User: The target is the bacterial sulfur carrier protein ThiS: MLVHLNRQPVDCPTASTLQELLNSLGLSDRKGIAVARNDLVVPRPRWPQTPLQENDSITLIQATQGG

The starting antibody Fv, numbered sequentially along each chain (H: heavy, L: light, target unprefixed), is: VH: EVQLVESGGGLVQPGGSLRLSCAASGFTFSRSYMNWVRQAPGKGLEWVGEILNKSDRYTTHYAESVKGRFTISRDDSKNSLYLQMNSLKTEDTAVYYCARLPQYTVTGGKIHNLDFPWGQGTTVTVSS VL: DIVMTQTPLSLSVTPGQPASISCKSSQSLDEDDGLKLLNWVLQKPGQSPQRLIYEASNRDSGVPDRFSGSGSGTDFTLKISRVEAEDVGVYYCMQNGDGATFGQGTKLEIK

Advisor: Every structure and outcome here is computed rather than measured, with each effect judged from a predicted interface.

User: What happens with H:Leu52 to Phe and H:Val106 to Tyr?

Advisor: The mutant ranks about level with the start, which remains the running best. H:Phe52 rests against Arg46, which leucine only grazed. H:Tyr106 keeps the backbone hydrogen bond with Asp39 and the Ile61 contact, trading Ala36 for Thr59. The larger rings seem to fit without net benefit.

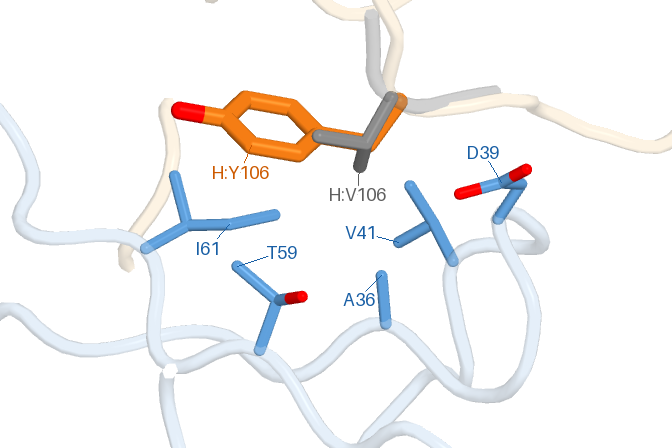
H:Val106 to Tyr near Ala36, Asp39, Thr59 and Ile61, with the old side chain gray, the new one orange and target residues blue. Each close-up shows one of several predicted models, with close polar atoms joined by dashes; some don't hold up in repeat predictions, and the text doesn't count them.

User: And H:Glu50 to Gln with L:Gly97 to Met?

Advisor: Predicted affinity is essentially unchanged. Neutral H:Gln50 loses the salt bridge to Arg46, while L:Met97 settles against Pro45 and L:Asp32 switches its salt bridge from Arg44 to Lys31. Gains may offset losses.

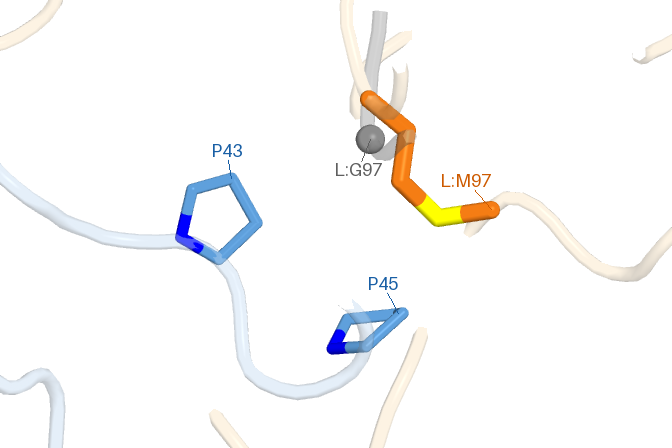
L:Gly97 to Met beside Pro43 and Pro45.

User: What about L:Asp32 to Glu?

Advisor: The calculation has no real preference. The longer acid pairs with Lys31 instead of Arg44 and adds a backbone hydrogen bond with Gly32, but L:Leu37 loses Pro43.

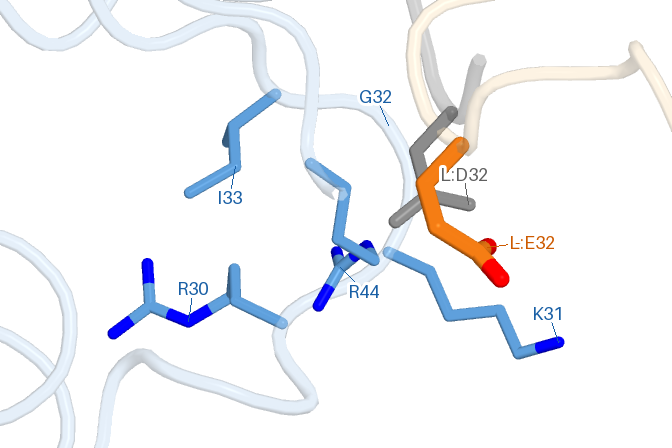
L:Asp32 to Glu near Lys31, Gly32 and Arg44.

User: How do L:Gly34 to Val and L:Asp98 to Val fare?

Advisor: They come out ahead in the prediction, making this mutant the running best. Where glycine had no stable contact, L:Val34 lies against Gly32, Ile33, Ala34 and Ala63. L:Val98 meets Pro45, which aspartate only brushed, and the L:Gly97 backbone hydrogen-bonds to Arg46. Covering nonpolar surface plausibly outweighs the packing lost by L:Glu31 and L:Asp33, though neither valine can be credited alone.

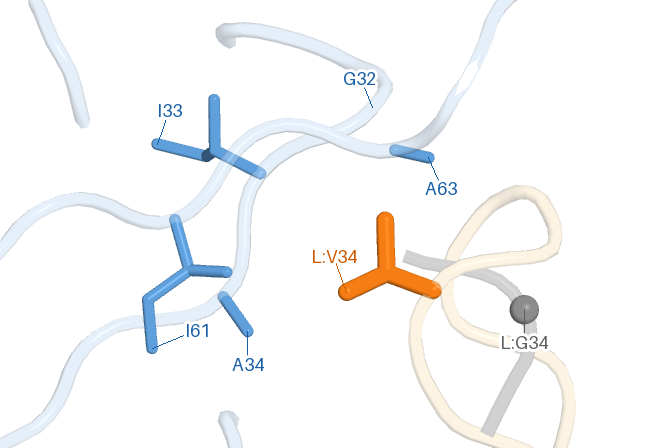
L:Gly34 to Val among Gly32, Ile33, Ala34 and Ala63.

User: What does L:Asp32 to Glu do on this background?

Advisor: It again ranks about the same, so aspartate stays. Glutamate retains the Lys31 contact, touches Gly32 and Ile33, and forms a salt bridge with Arg44. Those contacts don't explain the lack of gain.

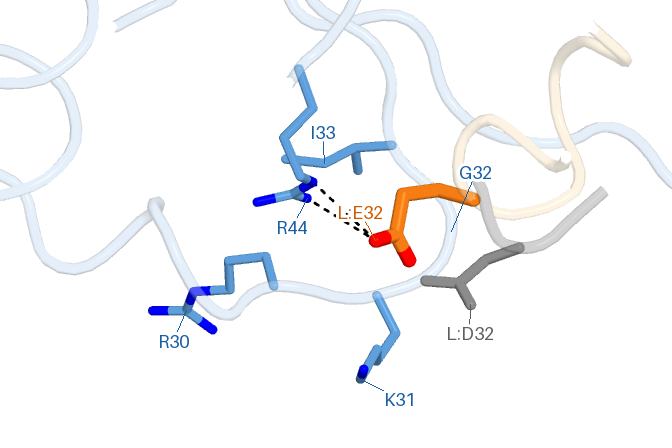
L:Asp32 to Glu with Lys31, Gly32, Ile33 and Arg44.

User: And H:Ser55 to Asp?

Advisor: This substitution is favored by the calculation and joins the running best. Serine, in CDR-H2, hydrogen-bonded to Arg37 through its backbone. Aspartate bonds to Asn38 and, through its backbone, to Gln53. A short hydrogen-bond acceptor seems to suit this polar patch.

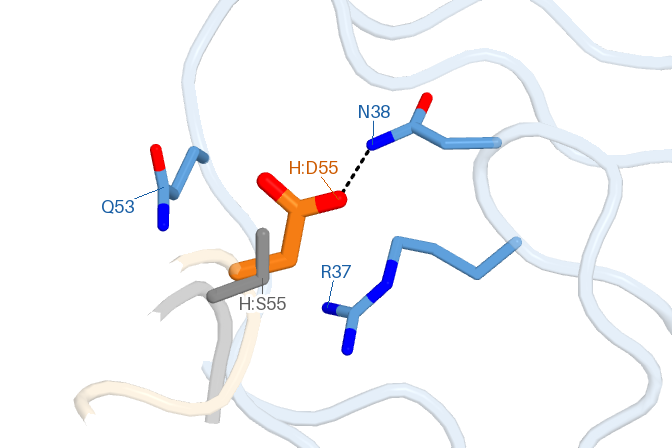
H:Ser55 to Asp near Arg37, Asn38 and Gln53.

User: What about H:Glu50 to Leu?

Advisor: By the model, this mutant is far less likely to bind. Leucine cannot replace the salt bridge to Arg46, probably leaving that charge poorly compensated. The bond from H:Asp55 to Asn38 also disappears.

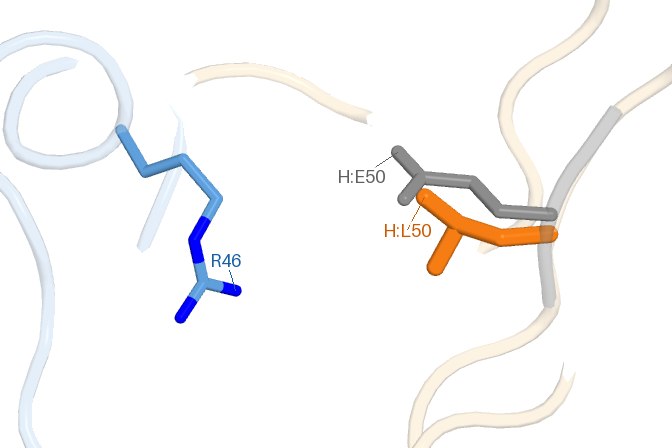
H:Glu50 to Leu with Arg46.

User: How about H:Asp56 to Tyr with L:Gly99 to Gln?

Advisor: The pair ranks lower. H:Tyr56 exchanges a salt bridge with Arg37 for packing against Thr50 and Pro51, and L:Gln99 loses glycine's faint touch on Arg46. H:Tyr33, H:Asp55 and H:Arg57 also shed contacts. The missing charge pair is a plausible cause, but neither substitution is isolated.

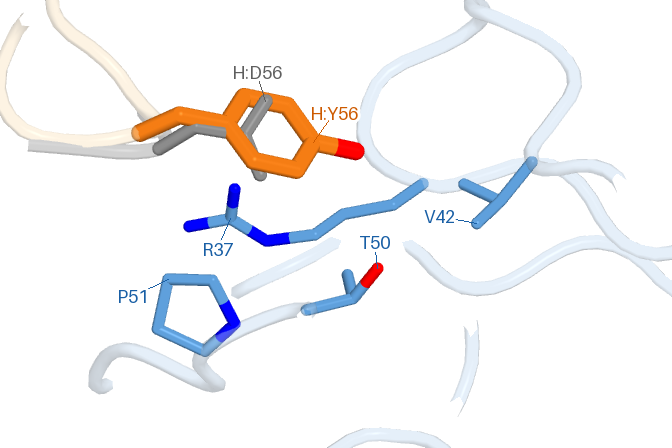
H:Asp56 to Tyr near Arg37, Thr50 and Pro51.

User: And H:Glu50 to Tyr?

Advisor: Predicted affinity is lower. Tyrosine finds no lasting target contact, and only the Arg46 salt bridge is lost, suggesting that this pairing matters.

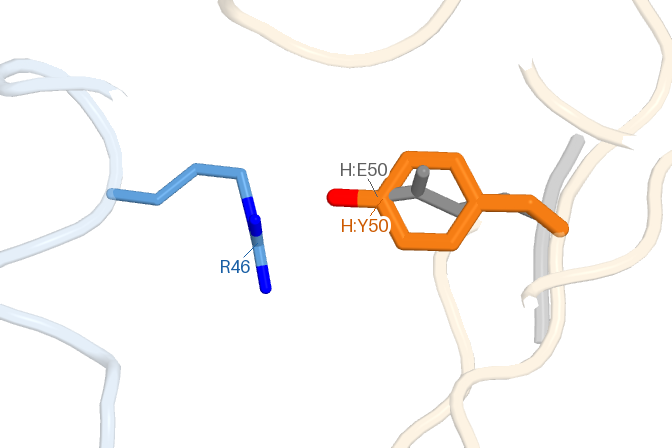
H:Glu50 to Tyr with Arg46.

User: What does H:Asp55 to Tyr do?

Advisor: It comes out behind in the prediction. Its backbone bonds to Arg37 and Gln53, but the ring leans on Asn38 without aspartate's hydrogen bond. Serine lacked that bond too, which supports it as aspartate's advantage.

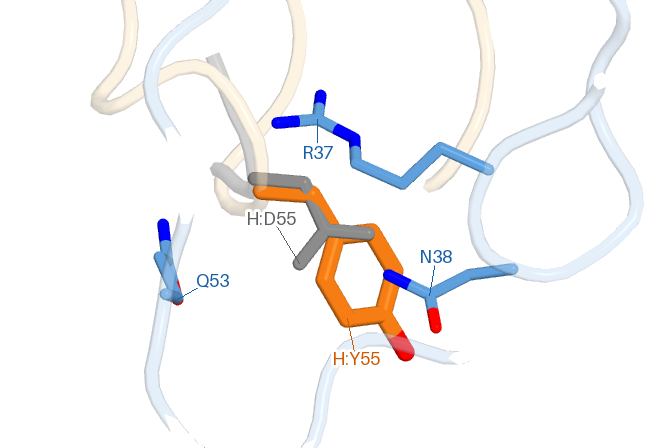
H:Asp55 to Tyr near Arg37, Asn38 and Gln53.

User: And H:Glu50 to Asp?

Advisor: The calculation disfavors it. The salt bridge survives, but H:Tyr33 no longer lies against Arg46. Perhaps the shorter acid holds the arginine in a less suitable position, so reach may matter alongside charge.

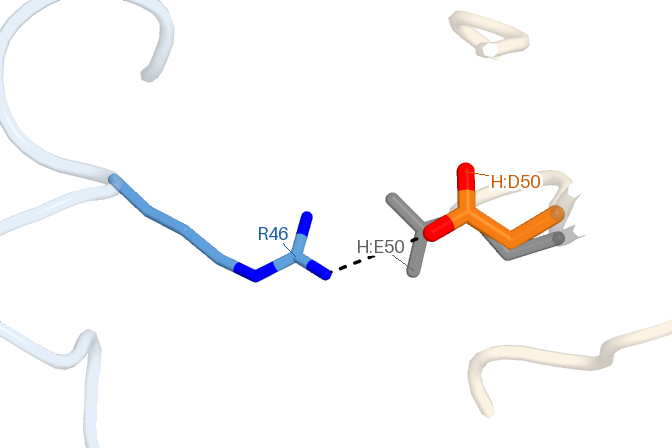
H:Glu50 to Asp with Arg46.

User: What about H:Leu52 to Tyr with L:Glu31 to Tyr?

Advisor: This mutant ranks below the running best. H:Tyr52 turns a marginal Arg46 contact into packing and a hydrogen bond, while H:Tyr33 loses that arginine. L:Tyr31 meets Pro45 but gives up glutamate's packing on Arg44 and bond to its backbone. Either substitution could be responsible.

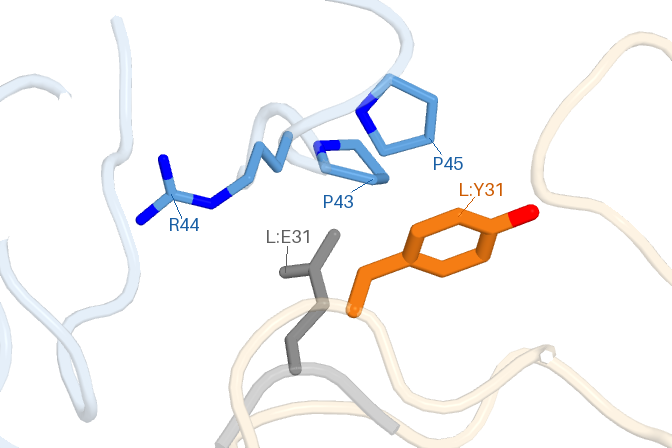
L:Glu31 to Tyr beside Pro43, Arg44 and Pro45.

User: How does H:Arg57 to Lys fare?

Advisor: It comes out roughly even in the prediction, and arginine stays. Both long side chains rest against Pro51, apparently serving equally well.

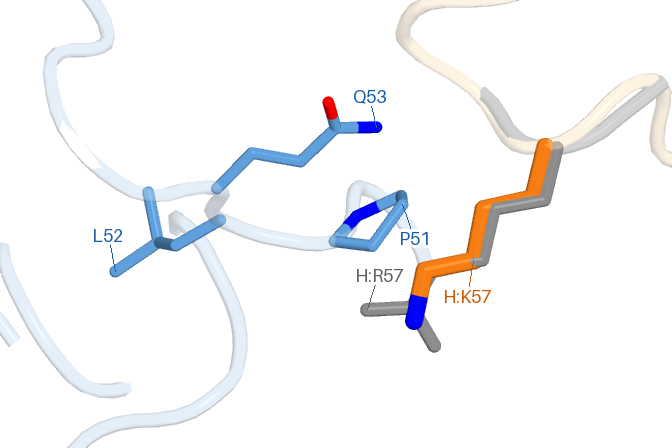
H:Arg57 to Lys near Pro51, Leu52 and Gln53.

User: And H:Asn53 to Val?

Advisor: The ranking hardly moves, so asparagine remains. Either residue only skims Leu40. Elsewhere, light-chain contacts form with Gly32 and Arg46 while others with Lys31 and Arg44 lapse.

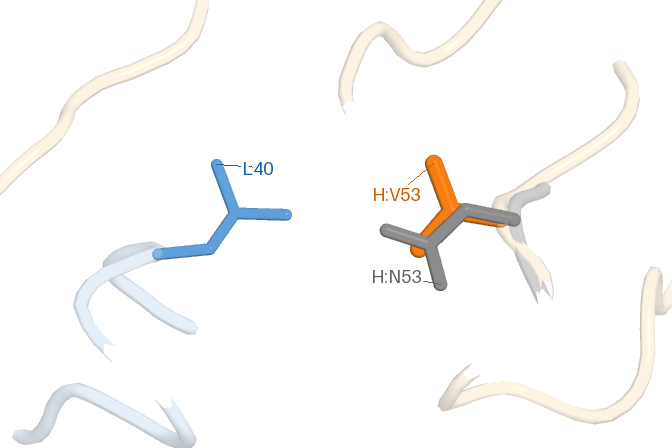
H:Asn53 to Val beside Leu40.

User: What happens with L:Glu31 to Ala?

Advisor: Predicted affinity is higher, and this becomes the running best. Alanine gives up glutamate's packing and hydrogen bond at Arg44, scarcely reaching the target. Its CDR-L1 neighbors rearrange: L:Asp32 leaves Lys31 and bonds to the Arg44 backbone, while L:Asp33 takes over the Arg44 salt bridge and bonds to the Gly32 backbone. Thinning a run of acids may let the loop settle better.

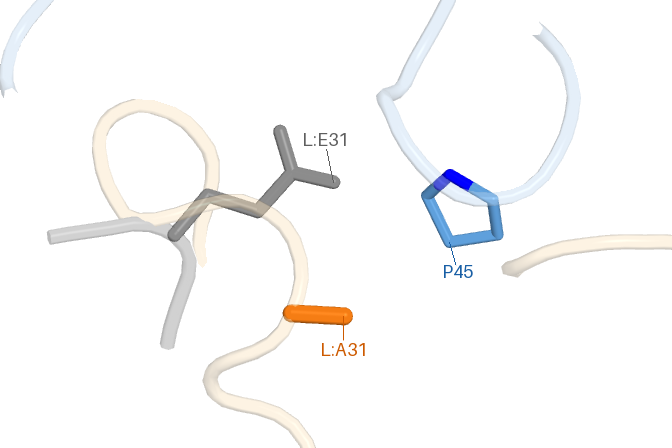
L:Glu31 to Ala near Pro45, with the old binder laid onto the new pose.

User: And L:Gly99 to His?

Advisor: By the model, it is about as likely to bind, so glycine stays. Both residues only graze Arg46. L:Val98 swaps packing against Arg46 for a backbone hydrogen bond to it, and L:Val34 loses target Ala34.

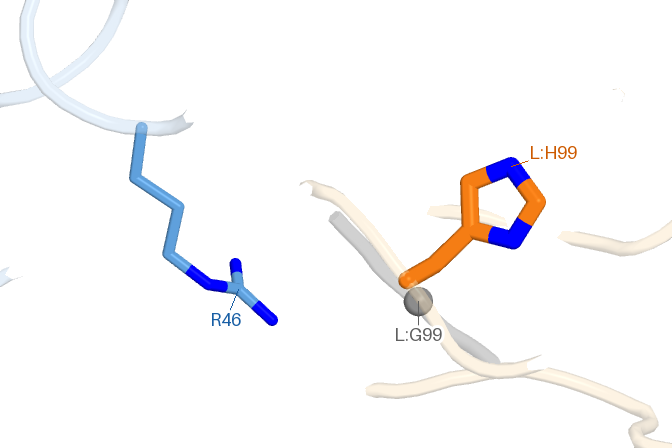
L:Gly99 to His with Arg46.

User: What about H:Arg57 to Gly?

Advisor: It ranks lower. Removing the side chain eliminates the Pro51 contact and the hydrogen bond to the Leu52 backbone, and H:Asp55 stops packing against Arg37. Since lysine is tolerated, a long side chain seems more important than arginine specifically.

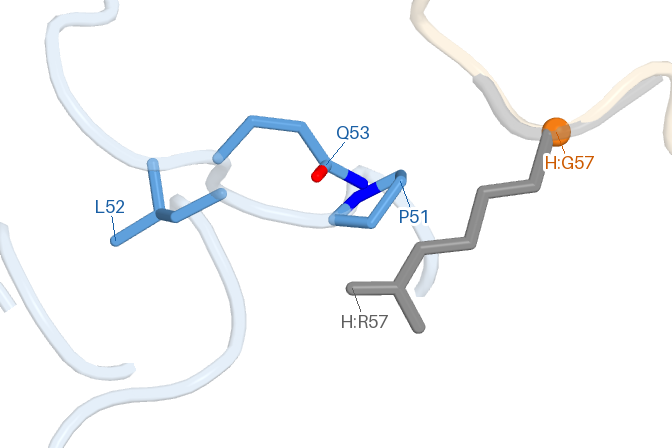
H:Arg57 to Gly near Pro51, Leu52 and Gln53.

User: Which design is best overall?

Advisor: The one combining H:Ser55 to Asp, L:Glu31 to Ala, L:Gly34 to Val and L:Asp98 to Val ranks far higher than the start, with a confidently predicted interface. Its sequence is: VH: EVQLVESGGGLVQPGGSLRLSCAASGFTFSRSYMNWVRQAPGKGLEWVGEILNKDDRYTTHYAESVKGRFTISRDDSKNSLYLQMNSLKTEDTAVYYCARLPQYTVTGGKIHNLDFPWGQGTTVTVSS VL: DIVMTQTPLSLSVTPGQPASISCKSSQSLDADDVLKLLNWVLQKPGQSPQRLIYEASNRDSGVPDRFSGSGSGTDFTLKISRVEAEDVGVYYCMQNGVGATFGQGTKLEIK

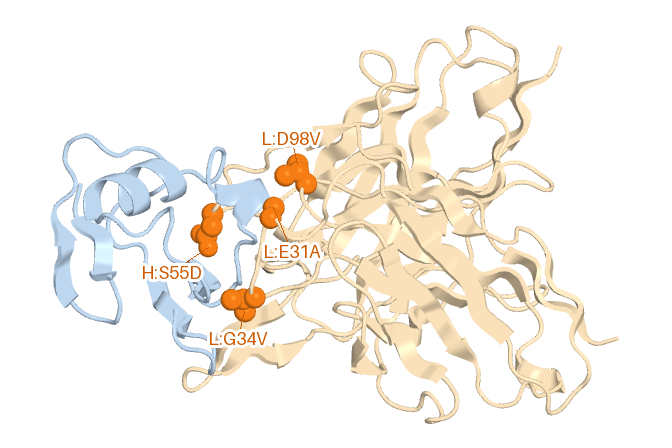
The final complex, with the target pale blue, the binder pale orange and side chains that differ from the start as orange spheres.

User: What does this target want from a binder?

Advisor: The predictions favor acids facing its arginines: H:Glu50 at Arg46, H:Asp56 at Arg37, and L:Asp32 and L:Asp33 around Arg44, with a small neutral neighbor in L:Ala31. They also favor H:Asp55 hydrogen-bonding to Asn38, and arginine or lysine at H:57 reaching Pro51.

Compact nonpolar side chains are favored, as a pair, at L:34 against target Ala34 and Ala63 and at L:98 against Pro45. In CDR-H3, the modelled interface retains backbone bonds from H:Tyr104 to Val41 and H:Val106 to Asp39, with H:Val106 and H:Ile111 covering Ile61, though no mutant isolates their importance.

The predictions argue against shortening H:Glu50 or replacing it with tyrosine or, above all, leucine; glutamine breaks even, but is seen only alongside L:Met97. They also disfavor glycine at H:57 and tyrosine at H:55, and no mutant that adds an aromatic ring comes out ahead.